# Designing a minibinder for a DUF982 protein

The target, a DUF982 domain-containing protein from Mesorhizobium: MQNPKFTQPVSVRAGTQDLETVITDVYECSSFLLRKWPGKRGPSHRAALQACHDASANKKPISSVRRAFALAAREAGILVGQ

The starting binder, 69 residues long: PNFSELLQQLIMDFIHLILKYLKRLAAKSSKKPKKGKKSKKADDEIDAAFDKLIDKFDEILEKFEQELN

Structure prediction before any mutation:
């Protein structure tokens, strides 16, 4: 069971308390996309889920997941920092 | 496997099932709608199914966490 960590985590802020959540791997991306995603789920959200699936199937590097997740988070207005 | 690993596997299985179902739904929409740029109906149907599946998975995960408590 491989669960490699991102070299640089992605931080997002969502919910009524504006709590920062730090996403460190593909599983945390998947969990956040499924359970905690605020508001609308657009094409970037679906692309991030696809990236998570592809990485878990060893079809894509985890850096592609981080990139897709960060893009979706930015479009949703929840991405923290750079 | 411990509880955390079981939960991780369950979430990844849900994503696999969601993508598989959405692929089937997109294939059905492609067969029903004619050629052209009439993908708006398919997108709306996929979005609605996606929202329903996510709500269902969240409910199942909460129940799963309760049962393993």
């Amino acid at each position: 069971m491989q669960n490699p960590k991102f070299t640089q985590p992605v931080s997002v802020r969502a919910g009524t308390q504006d709590l920062e959540t730090v996403i460190t791997d593909v599983y945390e991306c998947s969990s956040f996309l499924l359970r905690k995603w605020p508001g609308k789920r657009g094409p970037s959200h679906r692309a991030a889920l696809q990236a998570c699936h592809d990485a878990s199937a060893n079809k894509k590097p985890i850096s592609s997941v981080r990139r897709a997740f960060a893009l979706a988070a930015r479009e949703a207005g929840i991405l923290v920092g750079q | 496997p411990n509880f955390s690993e079981l939960l991780q596997q369950l979430i990844m299985d849900f994503i696999h099932l969601i993508l598989k179902y959405l692929k089937r739904l997109a294939a059905k929409s492609s067969k029903k709608p004619k050629k052209g740029k009439k993908s708006k109906k398919a997108d709306d149907e996929i979005d609605a199914a996606f929202d329903k599946l996510i709500d269902k998975f969240d409910e199942i995960l909460e129940k799963f966490e309760q049962e393993l408590n």

The site lies mostly on target helices, where Tyr27, Leu34, Leu49 and His53 offer packing surfaces and Arg35 and Arg46 add positive charge, as does Arg41 from a loop. The binder's first helix meets it mainly by packing, while the second also forms salt bridges.

All structures and binding changes here are computed, with none measured at the bench. Each mutant is compared with the baseline, the best design up to that point.

## Around target Leu34 and Arg35

What does p.Gln9Leu/p.Ile54Asp do? Binder Gln9 grazes target Met1, and Ile54 rests against target Leu34 and Arg41. The pair is predicted to be neutral and is not kept. Leu9 finds no stable partner, while Asp54 forms a salt bridge with target Arg35 and binder Glu65 loses its own. Gains and losses may cancel.

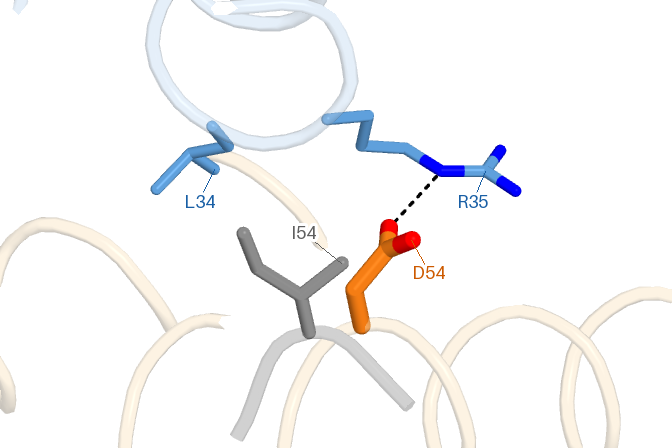
The p.Ile54Asp swap near target Leu34 and Arg35, with the old binder overlaid on the new pose (old side chain gray, new orange, target residues blue). Dashes in these pictures mark polar contacts in a single prediction; the text counts only contacts that most of the models share.

How does p.Ile11Leu fare, where binder Ile11 lies against target Ser30, Ser31 and Leu34? Predicted binding is about the same, so Ile11 stays. Leucine touches target Tyr27 and Ser31, apparently trading one patch for a comparable one.

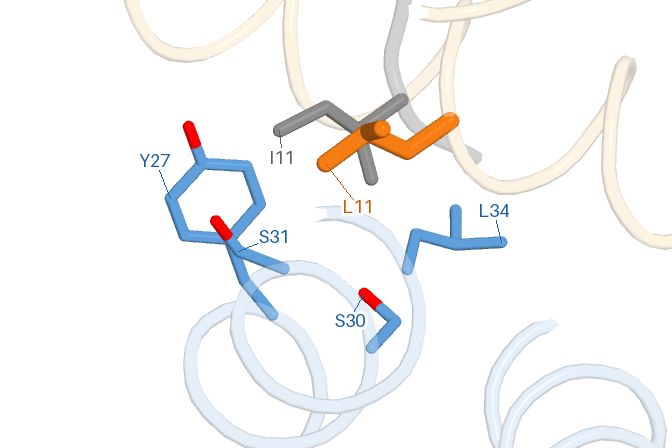
The p.Ile11Leu swap with target Tyr27, Ser30, Ser31 and Leu34.

What follows from p.Met12Asn/p.Asp58His? Binder Met12 brushes target Ser30, Cys52 and Ser56, and Asp58 pairs with target Arg35. Predicted affinity hardly moves, and the baseline stands. Asn12 only skims the two serines, and His58 leans on the arginine, suggesting that this salt bridge is dispensable.

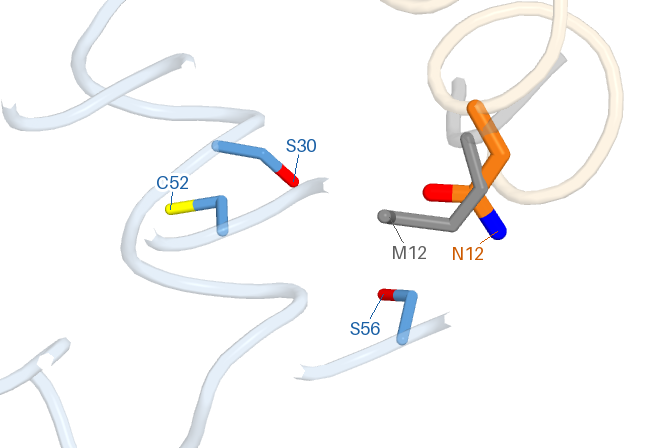
The p.Met12Asn swap with target Ser30, Cys52 and Ser56.

What about p.Leu7Ile/p.Leu61Ala? Binder Leu7 has no lasting target contact, while Leu61 lies against target Arg35. The mutant is expected to bind about as well and is set aside. Ile7 grazes target Tyr27 and Ala61 scarcely reaches Arg35, but binder Phe57 now meets that arginine, perhaps compensating.

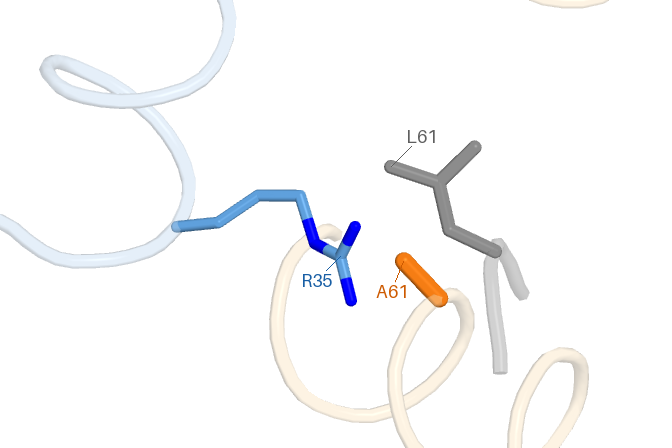
The p.Leu61Ala swap beside target Arg35.

How does the complex respond to p.Ile54Val/p.Glu65Pro? Binder Ile54 contacts target Leu34 and Arg41, and Glu65 pairs with target Arg35. The predicted effect is neutral, leaving the baseline in place. Valine keeps both contacts, while proline makes none that last, so this bridge also seems to matter little.

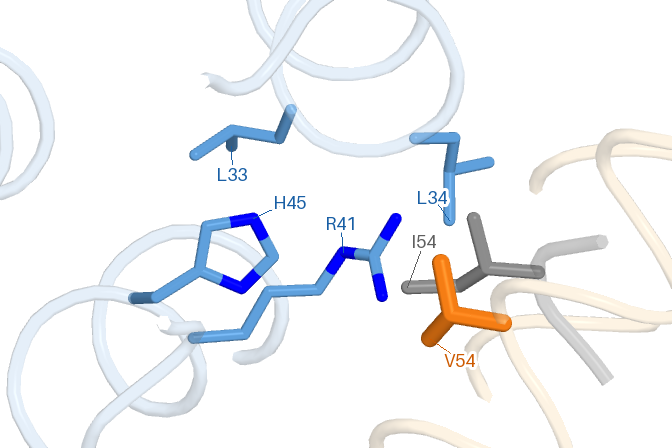
The p.Ile54Val swap with target Leu33, Leu34, Arg41 and His45.

## Target Arg41, His45 and Tyr27

What happens with p.Leu7Glu/p.Asp51Ser? Binder Leu7 lacks a steady partner, and Asp51 forms a salt bridge with target Arg41. Predicted binding is stronger, and this mutant becomes the baseline. Glu7 pairs with target Arg35, and Ser51 hydrogen-bonds to Arg41, including a backbone link. A small polar residue may fit this loop better, though either swap could be responsible.

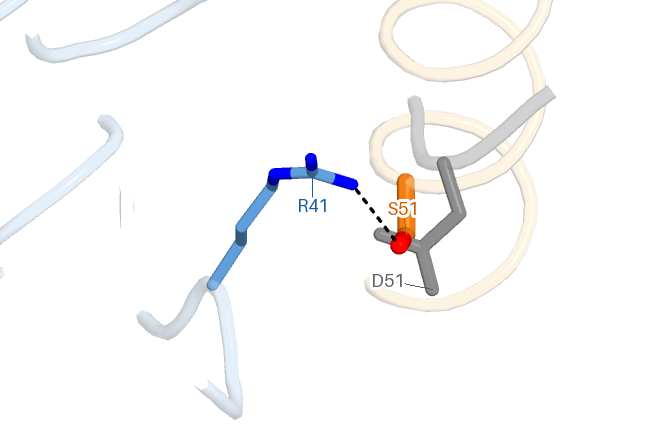
The p.Asp51Ser swap beside target Arg41.

What comes of p.Phe50Tyr/p.Asp58Ser? In this baseline, binder Phe50 sits against target Arg46 and Leu49, and Asp58 packs and pairs with target Arg35. The swaps are predicted to stabilize the complex, and both are carried forward.

Tyr50 contacts target Arg41, His45, Arg46 and Leu49, hydrogen-bonding to the side chain and backbone of His45. Ser58 bonds to the backbone of target Leu34. Both new hydroxyls plausibly help anchor the helix, but their contributions cannot be separated.

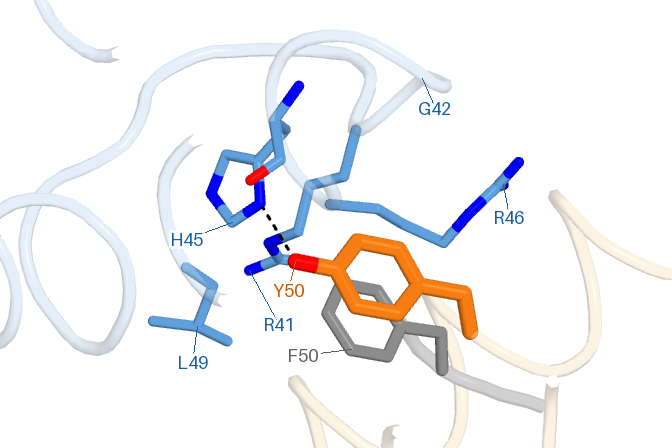
The p.Phe50Tyr swap among target Arg41, His45, Arg46 and Leu49.

Where does p.Glu7Met/p.Gln8Arg lead? Binder Glu7 no longer holds a steady contact, and Gln8 rests on target Tyr27. Predicted affinity is higher, making this the new baseline. Met7 brushes target Tyr27 and Arg35, Arg8 stays on Tyr27, and binder Ile11 gains target Tyr27, Ser30 and Ser31. The first helix may sit more snugly here, although some contacts elsewhere are lost.

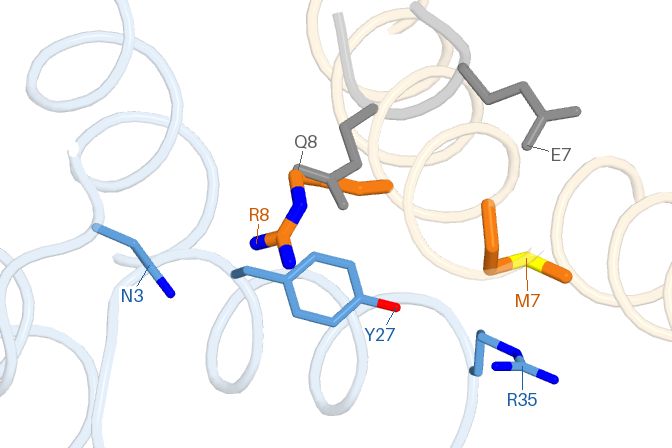
The p.Glu7Met/p.Gln8Arg swaps with target Asn3, Tyr27 and Arg35.

## Around target Leu49 and Leu34

What is the effect of p.Tyr50Trp? Binder Tyr50 lies among target Arg41, His45, Arg46 and Leu49, hydrogen-bonded to His45. The swap is predicted to be deleterious, and tyrosine stays. Tryptophan keeps the same partners and a hydrogen bond, so the explanation is unclear. Binder Phe14 does lose target Leu34, hinting that the larger ring shifts the fit.

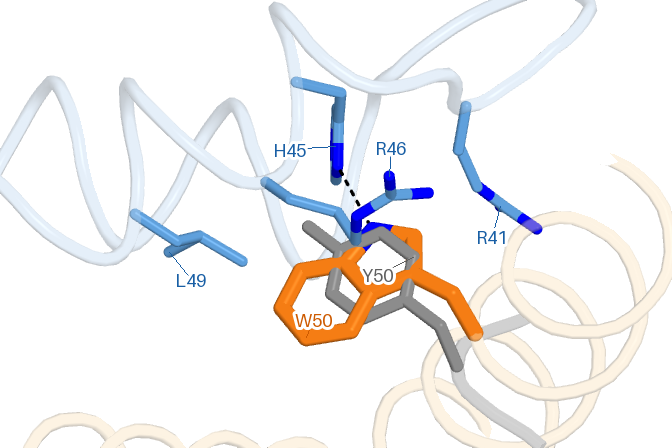
The p.Tyr50Trp swap among target Arg41, His45, Arg46 and Leu49.

And p.Arg8Leu/p.Tyr50Arg? Binder Arg8 lies on target Tyr27, while Tyr50 occupies the pocket beside target His45. Predicted binding is far weaker, and the pair is dropped. No reliable bound arrangement emerges. An arginine between target Arg41 and Arg46 could be repelled, but the swap at position 8 may contribute too.

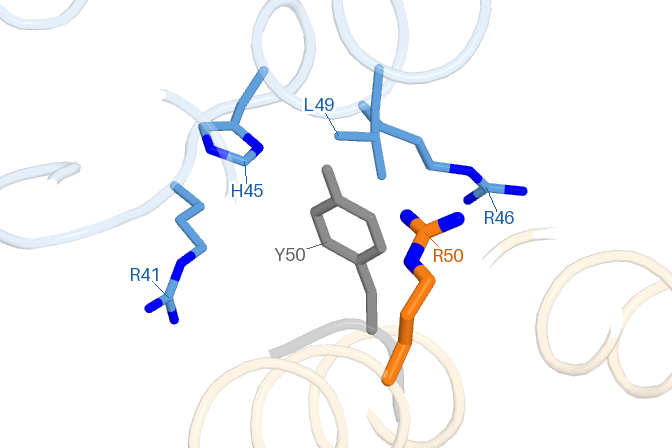
The p.Tyr50Arg swap overlaid on the earlier pose, with target Arg41, His45, Arg46 and Leu49.

How does p.Phe14Tyr compare, given that binder Phe14 presses against target Leu34? This mutant is expected to be a weaker binder, so Phe14 remains. Tyrosine only grazes the leucine, possibly because its hydroxyl is poorly suited to a nonpolar contact.

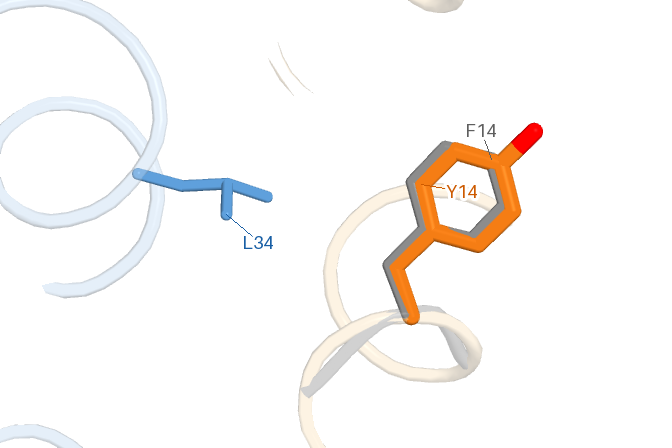
The p.Phe14Tyr swap beside target Leu34.

What does p.Ile15Phe/p.Leu22Phe bring? Binder Ile15 contacts target Ser30 and Leu49, and Leu22 meets target Arg46. The pair is predicted to destabilize the complex severely and is discarded. The model cannot place this binder with confidence. One or both rings may be too bulky for spaces that aliphatic side chains already fill.

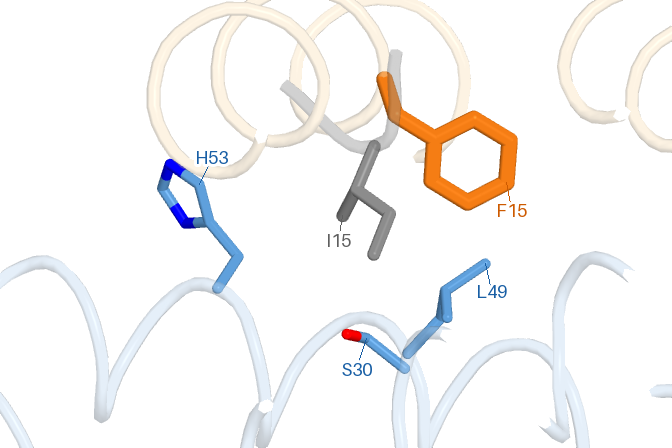
The p.Ile15Phe swap with target Ser30, Leu49 and His53.

## From target Ser56 to the arginines

What does p.Met12Phe change, where binder Met12 only skims target Ser30, Cys52 and Ser56? The swap is predicted to be beneficial and joins the baseline. Phe12 settles against target Val26, Tyr27 and Ser56. Its ring probably fills space that methionine, like asparagine earlier, leaves largely unused.

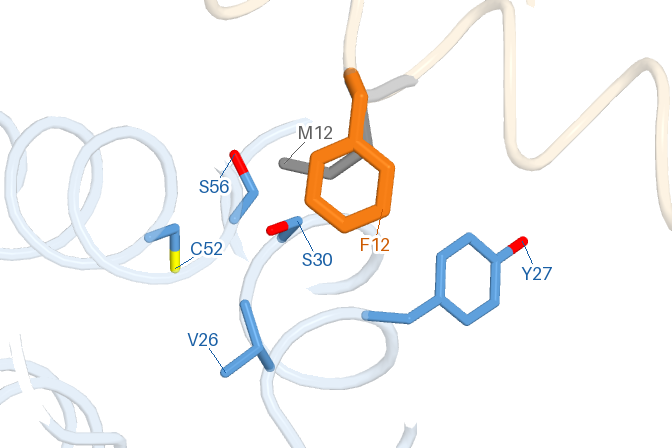
The p.Met12Phe swap with target Val26, Tyr27, Ser30, Cys52 and Ser56.

How does p.Ile54Val behave alone, with binder Ile54 still against target Leu34 and Arg41? Predicted affinity is essentially unchanged, and isoleucine is retained. Valine again reaches both partners, so the extra carbon seems unimportant.

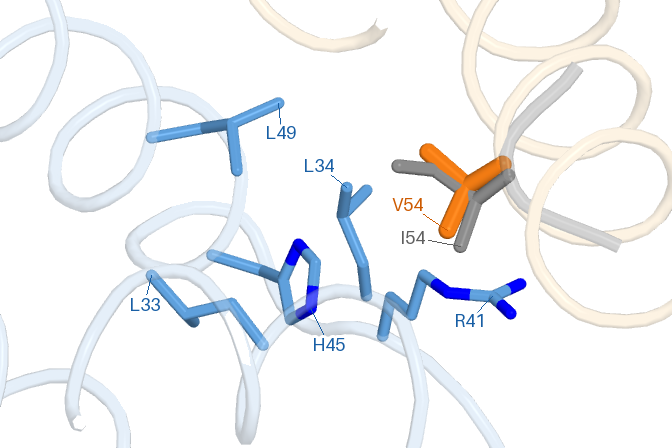
The p.Ile54Val swap with target Leu33, Leu34, Arg41, His45 and Leu49.

What results from p.Tyr50His/p.Asp55Phe? Binder Tyr50 fills its pocket, hydrogen-bonding to target His45 and the Arg46 backbone, while Asp55 pairs with target Arg41. The mutant is expected to be a much weaker binder and is not adopted. Its placement is too uncertain to assign contacts. Histidine may fall short of tyrosine's partners, and phenylalanine cannot form a salt bridge, so either could account for the loss.

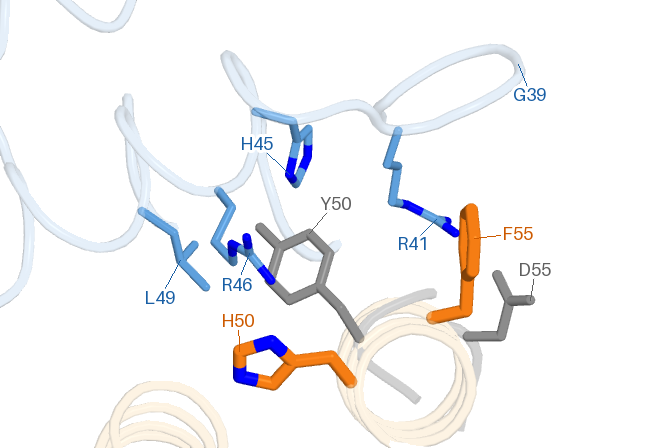
The p.Tyr50His/p.Asp55Phe swaps overlaid on the earlier pose, with target Arg41, His45, Arg46 and Leu49.

What about p.Lys23Arg/p.Glu62Thr, at binder positions with no steady target contact? Predicted binding is weaker, and the baseline holds. Arg23 still finds no partner, Thr62 brushes target Arg35, and binder Leu61 loses target Leu34. These small changes do not clearly explain the result, though removing an acid near an arginine-rich surface might play a part.

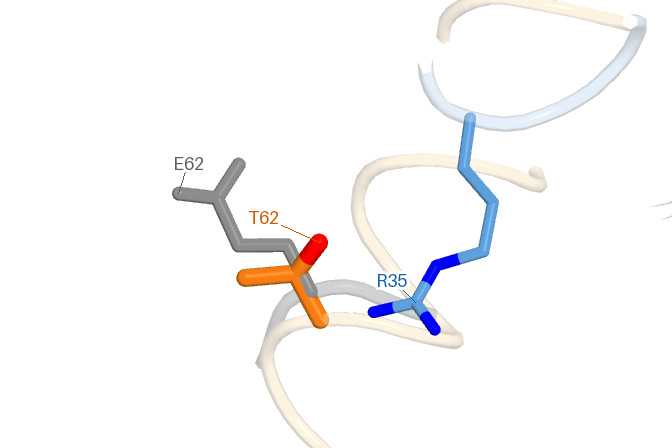
The p.Glu62Thr swap beside target Arg35.

## What this target wants

The best design is the baseline established by the Phe12 mutant. It carries p.Leu7Met/p.Gln8Arg/p.Met12Phe/p.Phe50Tyr/p.Asp51Ser/p.Asp58Ser, has a confidently modelled interface and is predicted to bind far more strongly than the starting binder.

Its sequence: PNFSELMRQLIFDFIHLILKYLKRLAAKSSKKPKKGKKSKKADDEIDAAYSKLIDKFSEILEKFEQELN

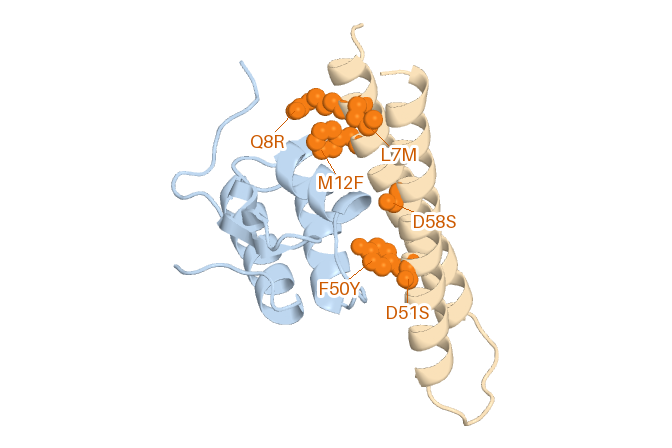
The whole final complex, with the target pale blue, the binder pale orange and side chains that differ from the start as orange spheres.

On the binder's first helix, the predictions favor phenylalanine at 12, against target Val26 and Tyr27, and phenylalanine over tyrosine at 14. Aliphatic Ile11, Ile15 and Leu19 cover the surface from target Tyr27 across Leu34 and Leu49 to His53. Binder Met7 and Arg8 are favored as a pair.

On the second helix, they favor tyrosine at 50, combining ring packing with hydrogen bonds to target His45. Serines at 51 and 58 offer short polar links to target Arg41 and the Leu34 backbone, though each arrives with another swap. Binder Asp47 and Asp55 complement target Arg46 and Arg41, while positions 54, 61 and 65 appear tolerant.

The predictions argue against tryptophan at binder position 50 and, less directly, arginine or histidine there. Paired swaps also counsel caution with bulky rings at 15, 22 and 55, and with changing Lys23 and Glu62 together.